# Nanobody variants against the GlcA/glcB antiterminator PRD domain

The target was the PRD domain of the GlcA/glcB genes antiterminator from *Staphylococcus carnosus*.

Target sequence: LVEIADDNVLQTIIEAMDIITHADRTVVDKDLMVALTDHILFAYKRIKQHQFIKNPFLIETKQLYSESYQIAVSVIEHLNKLLDIEFPEDEIGFIALHIASSKDDLSLH

Starting nanobody, numbered sequentially rather than by an antibody scheme: EVQLLESGGGEVQPGGSLRLSCAASGFTSSLPLMSWYRQAPGKQREWVSTIFGGGIAIYAESVKGRFTISRDNAKNTLYLQMSSLRAEDTAVYYCATLDLDKVPDNGRDYYYWGQGTLVTVKP

Predicted starting complex, target first:
């Protein structure tokens, strides 16, 4: 999956995934949870290494996928508190896009 | 497997029009956004336009008012209607969508990309 992470970091991320399912029970997809956990681990590594990525769609994501963005904010507030970090909004935006991608409102069935 | 296949490029006179298409396949979930990018010889790839799942579109300043992005969710196809073309629009145009599973690193793309389609605007 990724390079070695502290058991505390991985456990905290797994715990945060429960926030997503609690906030929207229709966002329950094993593949999403694996992919999102992996994404968050790499985002954590970027933050610890002072590597910042740009999300050119942040404003639009906040406006157009506001429910998914608020779920991402809730997840990130949990992670910031327990891991003593601060995820930048650009990273929160990518997490919100993950959630939006899995919601049935945009499904192509 | 995810594929993006562009078509519709070609040669056109200044002031002319072209319509680019991008067929998307292999996706198992909705795509919250799709984009067009372009790359002129010897230049960095630049963003052109993005359309979101609900149909709202945004554009680079250099193409605003001349290009129109649209998508047909039933056909899973992205379009770029280009008009009032100028010599500086000459480039290979790429269809893109986010690859949220990639680990971005400094300056690397984290998008799925098509092969590109060449647009040449003759002087």
């Amino acid at each position: 999956l990724v390079e070695i992470a502290d058991d505390n970091v991985l456990q905290t991320i797994i715990e945060a995934m429960d926030i997503i399912t609690h906030a929207d029970r229709t966002v329950v997809d094993k593949d999403l949870m694996v992919a999102l956990t992996d994404h968050i681990l790499f985002a954590y590594k970027r933050i610890k290494q002072h590597q910042f990525i740009k999300n050119p769609f942040l404003i639009e994501t906040k406006q157009l996928y506001s429910e998914s963005y608020q779920i991402a904010v809730s997840v990130i507030e949990h992670l910031n508190k327990l891991l003593d970090i601060e995820f930048p909004e650009d990273e929160i935006g990518f997490i919100a896009l993950h959630i939006a991608s899995s919601k049935d409102d945009l499904s192509l069935h | 497997e995810v594929q993006l296949l562009e078509s519709g490029g070609g040669e056109v006179q200044p002031g002319g029009s072209l319509r680019l298409s991008c067929a998307a396949s292999g996706f198992t979930s909705s795509l919250p956004l799709m984009s067009w990018y372009r790359q002129a010889p010897g230049k960095q790839r630049e963003w052109v336009s993005t359309i979101f799942g609900g149909g709202i579109a945004i554009y680079a300043e250099s193409v605003k008012g001349r290009f129109t992005i649209s998508r047909d969710n039933a056909k899973n196809t992205l379009y770029l209607q280009m008009s009032s073309l100028r010599a500086e629009d000459t480039a290979v145009y790429y269809c893109a969508t986010l690859d949220l599973d990639k680990v971005p690193d400094n300056g690397r793309d984290y998008y799925y990309w098509g092969q590109g389609t060449l647009v040449t605007v003759k002087p």

All structures and binding effects described here were computed, not measured.

## CDR1 and accompanying changes

Our calculations indicated that S30->G/G53->D/V103->I disfavored complex formation relative to the starting nanobody, the first parent. In that parent, binder S30 hydrogen-bonded to target S101, the G53 backbone bonded to target Y65, and V103 rested on target F42. The mutant could not be placed reliably, so the loss could not be traced to a particular contact.

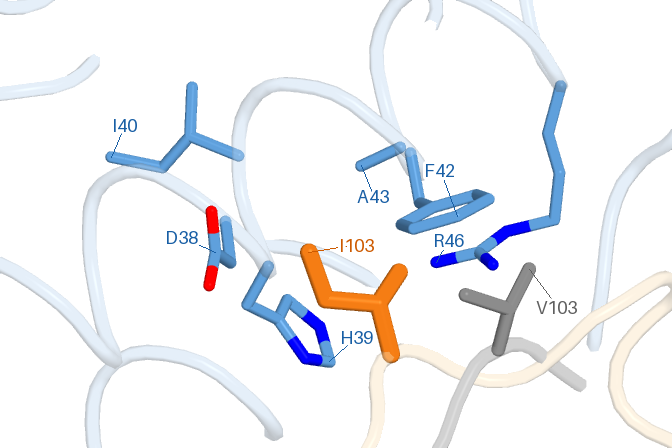
V103->I near target H39, F42 and R46, with the old side chain gray, the new one orange and target residues blue. Throughout, dashed lines are the polar contacts of just the one model drawn; the text counts only contacts that most of the models share.

The S30->G/P32->I/G107->P mutant's predicted affinity stayed level with the parent's, and the parent was kept. Binder P32 had lain against target Y65, L97 and S101, while G107 in CDR3 had no lasting partner. The new binding geometry was too uncertain to show what replaced the CDR1 contacts.

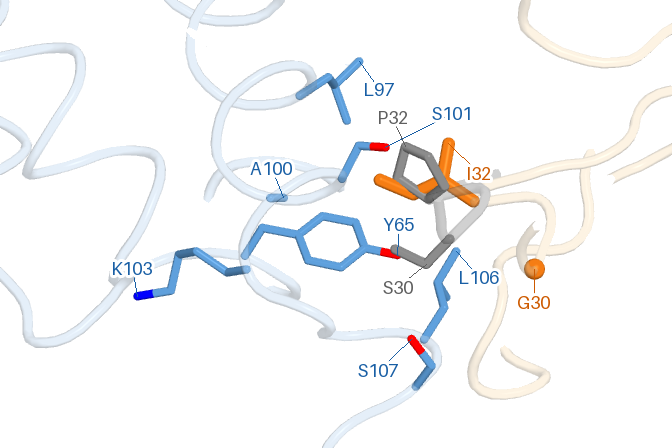
P32->I and S30->G, with target Y65, L97, A100 and S101.

With only S30->G/P32->I, the binder probably bound less readily than the parent in the calculations. Glycine removed the hydroxyl that had bonded to the target S101 backbone, but no dependable structure emerged. Comparison with the previous mutant hinted, weakly, that binder P107 had offset a cost.

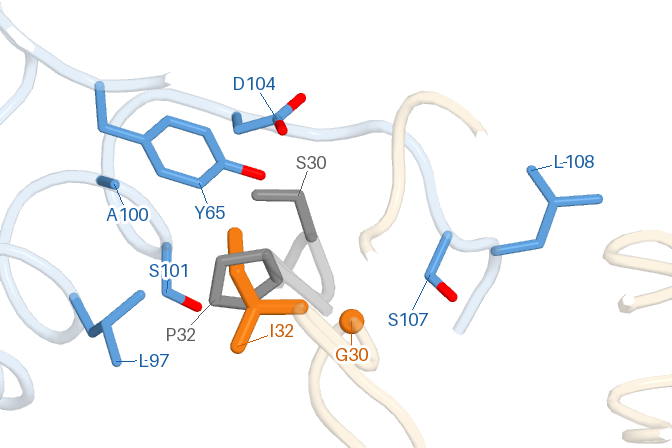
P32->I and S30->G beside target Y65, S101 and D104.

Introducing S30->G/P32->I/Y110->F was predicted to lower binding. Binder Y110 had touched target F94 and hydrogen-bonded to the target K54 backbone. Phenylalanine keeps the ring without the hydroxyl, which may have added a penalty, although the complex was too poorly defined to check.

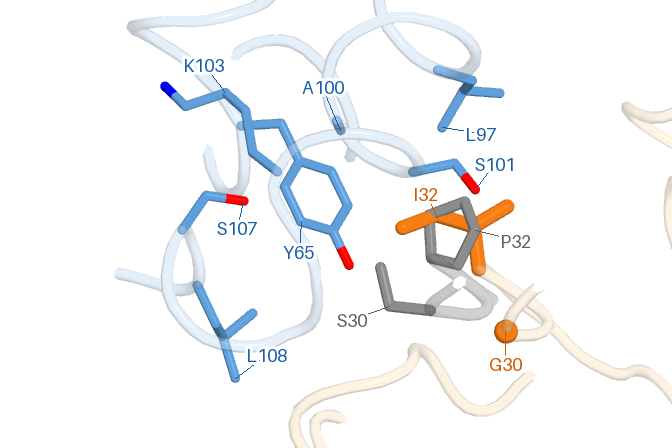
P32->I and S30->G among target Y65, L97, S101 and K103.

The calculations indicated that S30->G/I56->T/V103->I disfavored the complex. Binder I56 and V103 had made nonpolar contacts with target L64 and F42, respectively. With all three CDRs altered and no trustworthy placement, the cause remained open.

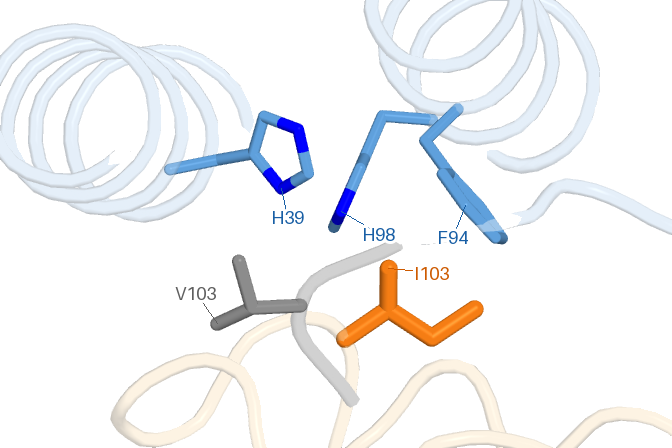
V103->I near target H39, F94 and H98, with the old binder laid onto the new pose.

The computed affinity of S30->G/D101->N was about that of the parent, which stayed in place. Binder G30 still held target S101 backbone to backbone, and position 101 only grazed the target as either aspartate or asparagine. Binder Y111 left target F57, while gains included a bond from Y110 to target R46. The serine hydroxyl seemed dispensable in this setting.

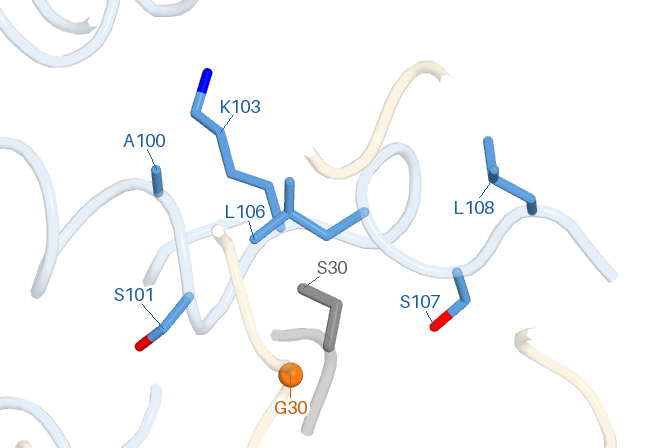
S30->G alongside target A100, S101 and K103.

## CDR3 at target H39 and F42, and CDR2 at target Y65

Carrying V103->I/P104->G/G107->P, the binder was predicted to bind less readily. In the parent, V103 met target F42 and P104 only brushed target R46. Exchanging proline and glycine alters where a loop can bend, so CDR3 may have changed shape, but there was no reliable model to confirm it.

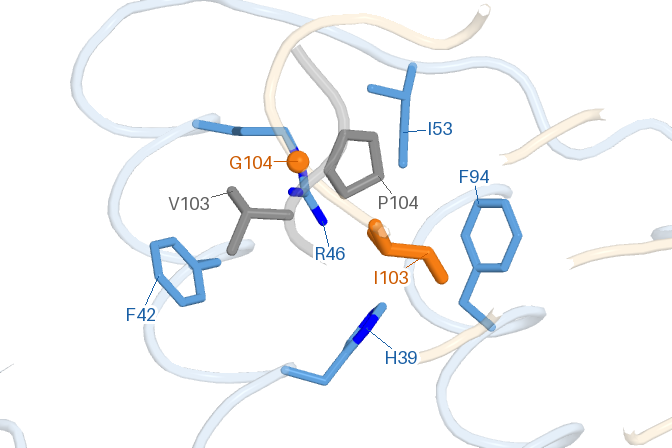
V103->I and P104->G, with target H39, F42, R46 and F94.

Introducing S29->P/V103->I/Y110->F left predicted binding about the same, and none of the changes was kept. Binder I103 traded target F42 for H39 and F94 and made a backbone bond to target R46. Binder F110 lost the bond to target K54 but lay against target P56 and F94, while P29 stayed peripheral. Binder S30 and L100 also lost hydrogen bonds, so gains and losses may have cancelled.

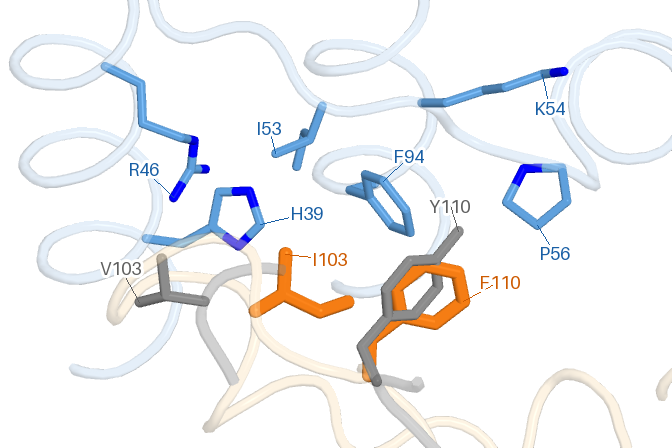
V103->I and Y110->F near target H39, P56 and F94, with the old binder superposed on the new pose.

By our calculations, S30->G/G53->S was neutral toward complex formation, leaving the parent unchanged. Binder S53 retained the backbone bond to target Y65 and added side-chain bonds to target Y65 and D104. Those gains were perhaps offset by losses elsewhere, including the contacts of binder T50 with target F57 and I58 with target E60.

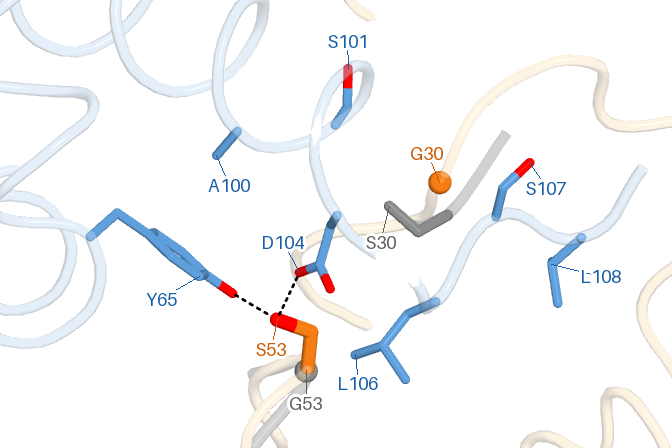
S30->G and G53->S, with target Y65, S101, D104 and L106.

The P104->A/D105->Y mutant's predicted affinity rose above the parent's. Where proline had only skimmed target R46, binder A104 bonded to it through the backbone and settled against target H39 and F42. Binder Y105 also reached target F42, whereas aspartate had made no stable contact. Covering that aromatic ring plausibly helped, though neither change was tested alone. This mutant became the parent.

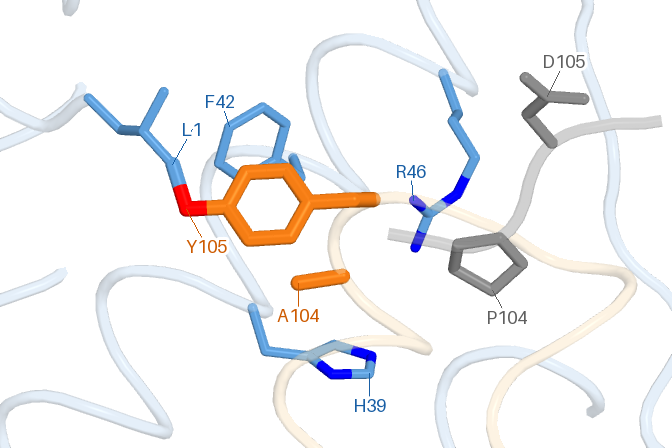
P104->A and D105->Y near target H39, F42 and R46, with the old binder overlaid on the new pose.

With P32->I/A104->P/Y105->S, the binder was expected to bind far less readily than its new parent. The changes removed both residues that had just engaged target F42, along with the proline beside target Y65. Undoing the CDR3 packing was a reasonable explanation, but the mutant's placement was uncertain.

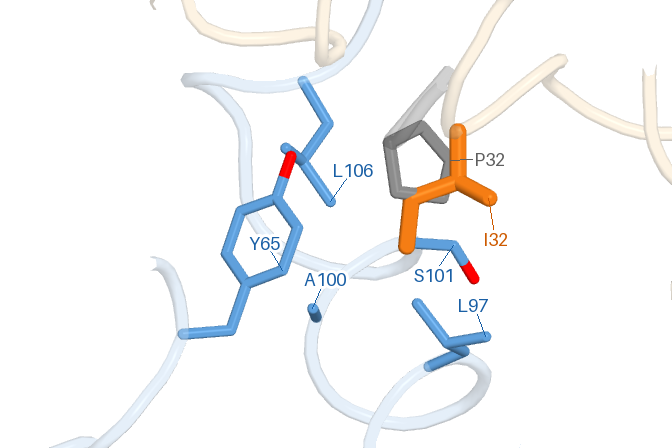
P32->I amid target Y65, L97, A100 and S101.

Introducing G53->L/V103->P/Y105->M lowered computed binding. In this parent, G53 bonded to target Y65, V103 sat against target H39 and F94, and Y105 covered target F42. Leucine might have crowded CDR2, or proline constrained CDR3; without a credible complex, these possibilities could not be separated.

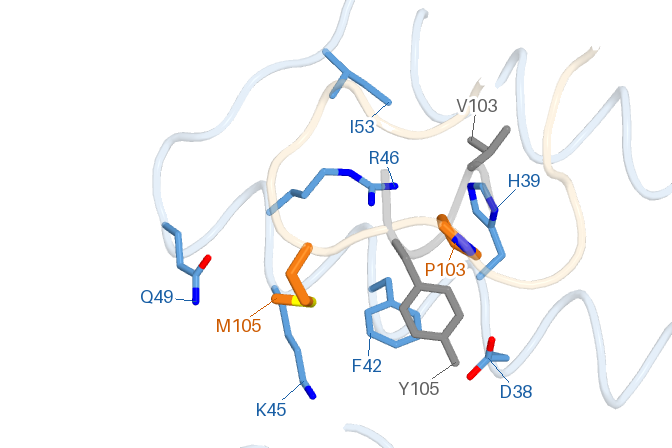
V103->P and Y105->M, with target H39, F42 and R46.

Our calculations indicated that P32->I/G53->S/G54->V strongly favored complex formation, and it became the parent. The binder shifted on the target. Its V54 covered target L64 and Y65, where glycine had made no steady contact, and S53 again bonded to target Y65 and D104. Binder I32 gave up proline's backbone bond but fitted against target Y65, A100 and S101, while S30 gained a backbone bond to target D105.

Both I32 and S53 had appeared earlier without a predicted gain. That pointed to the valine, or to the three residues enclosing target Y65 together, without isolating either explanation.

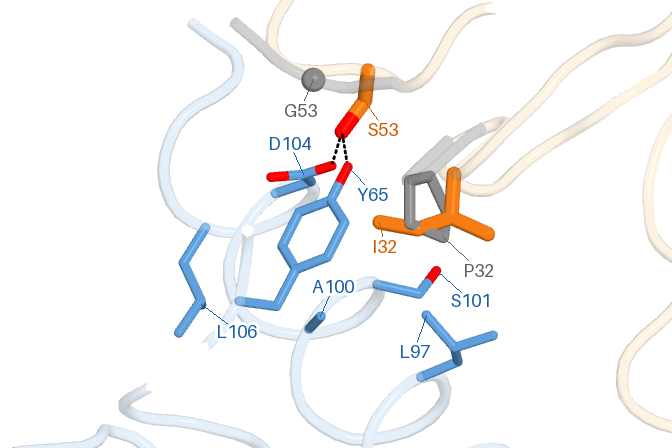
P32->I and G53->S beside target Y65, A100, S101 and D104.

## The target surface from P56 to Y65

The modelled affinity of V54->E/A104->P/Y110->F sank far below the parent's. Binder E54 still touched target Y65 but lost L64. Binder P104 and F110 preserved their predecessors' contacts, so suspicion fell on placing a carboxylate against a nonpolar patch. The bond from binder S30 to target D105 also disappeared.

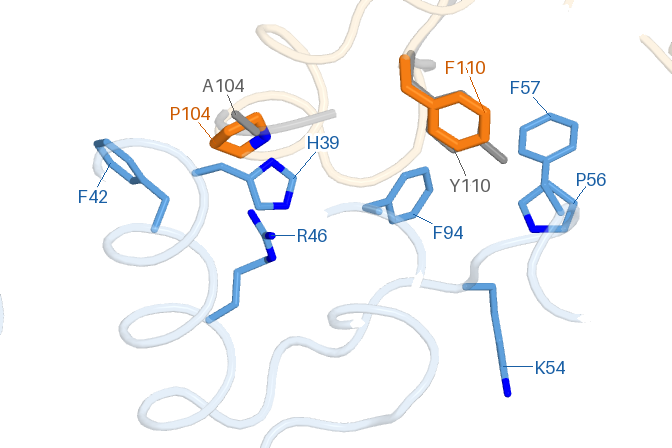
Y110->F and A104->P, with target H39, R46, P56, F57 and F94.

Given I56->F/L98->V, the binder was predicted to engage the target less readily. Binder F56 met target L64 just as isoleucine had, and V98 made firmer contact with target F57. However, binder I58 came away from target E60, and Y110 from target P56. The larger ring may have disturbed the fit without finding a new partner.

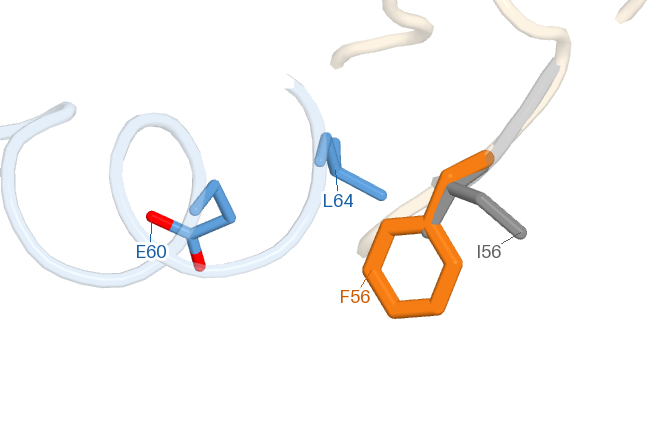
I56->F next to target E60 and L64.

Introducing I56->T/Y105->R/Y110->I raised predicted binding, and all three changes were carried forward. Binder T56 stayed on target L64, and R105 stayed on target F42, a pairing that suits arginine's flat, charged end. Binder I110 kept target P56 but gave up F57 and F94, while T50 regained target F57. These contacts did not readily explain the improvement.

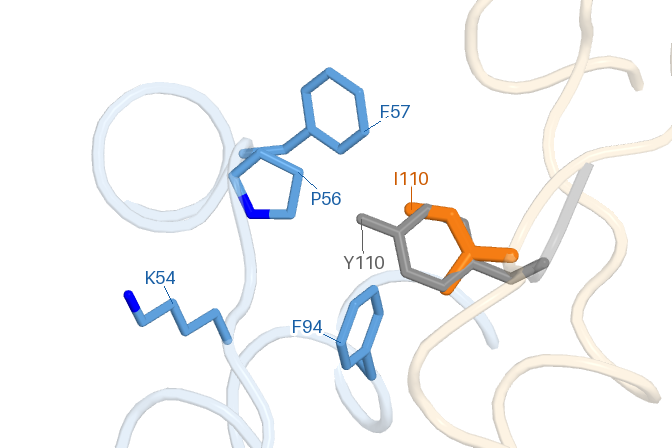
Y110->I among target K54, P56, F57 and F94.

## The flanks near target D104 and R46

The calculations indicated that S29->R/S30->G/A104->D disfavored complex formation. New hydrogen bonds joined binder R29 to target H98 and binder D104 to target H39. Against that, G30 lost serine's contacts with target D104 and D105, and binder R105 left target F42. Position 30 had more partners than in the starting design, which may have made glycine costlier here.

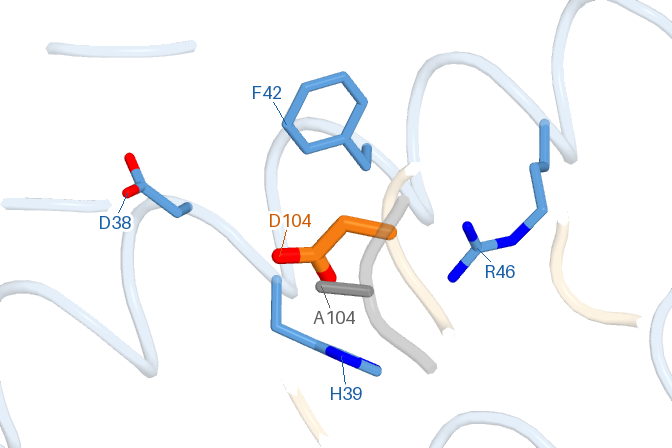
A104->D near target D38, H39, F42 and R46.

The T50->V/V54->Y/R108->W mutant's predicted affinity fell far below the parent's. Binder V50 lost target F57, and W108, like the arginine before it, found no stable partner. Binder Y54 still covered target L64 and Y65, but S30 lost its bonds to target D104 and D105. The bulky tyrosine may have displaced neighboring CDR1, though its share of the loss was unresolved.

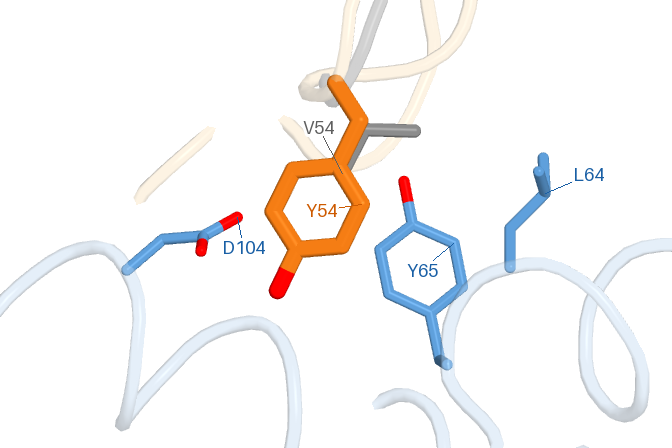
V54->Y, with target L64, Y65 and D104.

Bearing T56->I/G107->P, the binder was expected to bind less readily. Binder P107 pressed against target R46 and I53, which glycine had only grazed, and I56 remained on target L64. Meanwhile binder T50 lost target F57, V103 lost target H39, and S30 rearranged its hydrogen bonds. The added local packing apparently did not make up for changes elsewhere.

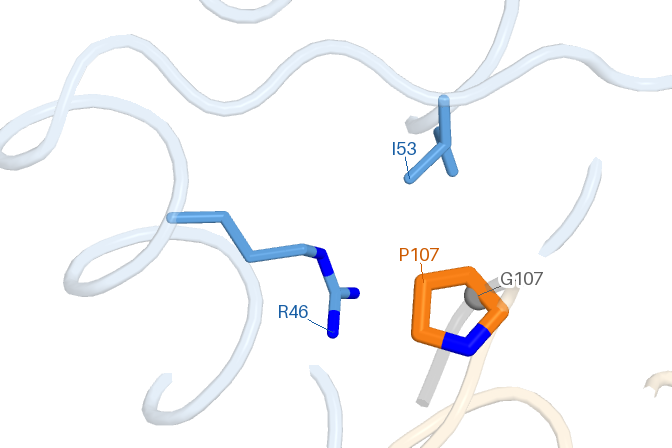
G107->P beside target R46 and I53.

## The whole interface

The best design was the parent produced by I56->T/Y105->R/Y110->I. Relative to the start, it carried P32->I/G53->S/G54->V/I56->T/P104->A/D105->R/Y110->I. Its predicted binding was far better, and its interface was modelled with confidence.

Final sequence: EVQLLESGGGEVQPGGSLRLSCAASGFTSSLILMSWYRQAPGKQREWVSTIFSVGTAIYAESVKGRFTISRDNAKNTLYLQMSSLRAEDTAVYYCATLDLDKVARNGRDIYYWGQGTLVTVKP

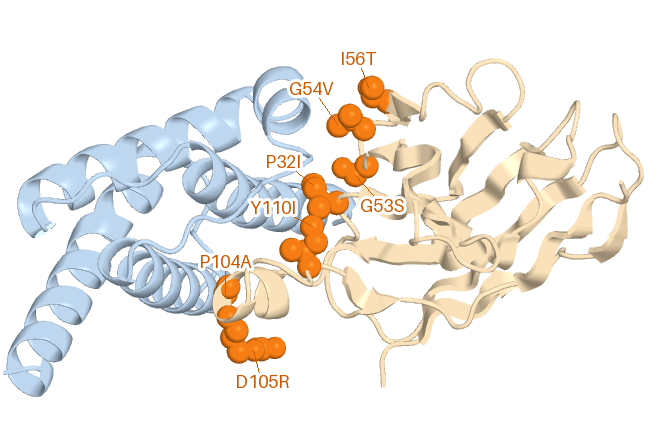
The final complex, with the target pale blue, the binder pale orange and side chains that differ from the start as orange spheres.

The predictions favored a binder that surrounded target L64 and Y65 with nonpolar side chains and placed hydrogen bonds at the rim. That meant isoleucine at binder position 32, the unchanged aromatic F52 and a compact valine at 54, with serines at 30 and 53 reaching target D104. Binder L33, T50 and Y111 covered target F57, while the modestly sized T56 and I110 sufficed against target L64 and P56.

In CDR3, the predictions favored aliphatic L100 against target L97 and H98, and V103 against target H39 and F94. They also favored a small alanine at 104, its backbone bonded to target R46, followed by tyrosine or arginine at 105 to reach target F42.

The disfavored combinations included charge or a large ring at binder position 54, aspartate or leucine at 53, phenylalanine at 56, and glycine at 30 once serine had engaged target D104 and D105. Because changes always came in groups, these were preferences inferred in context. New contacts were generally not enough when established ones were lost elsewhere.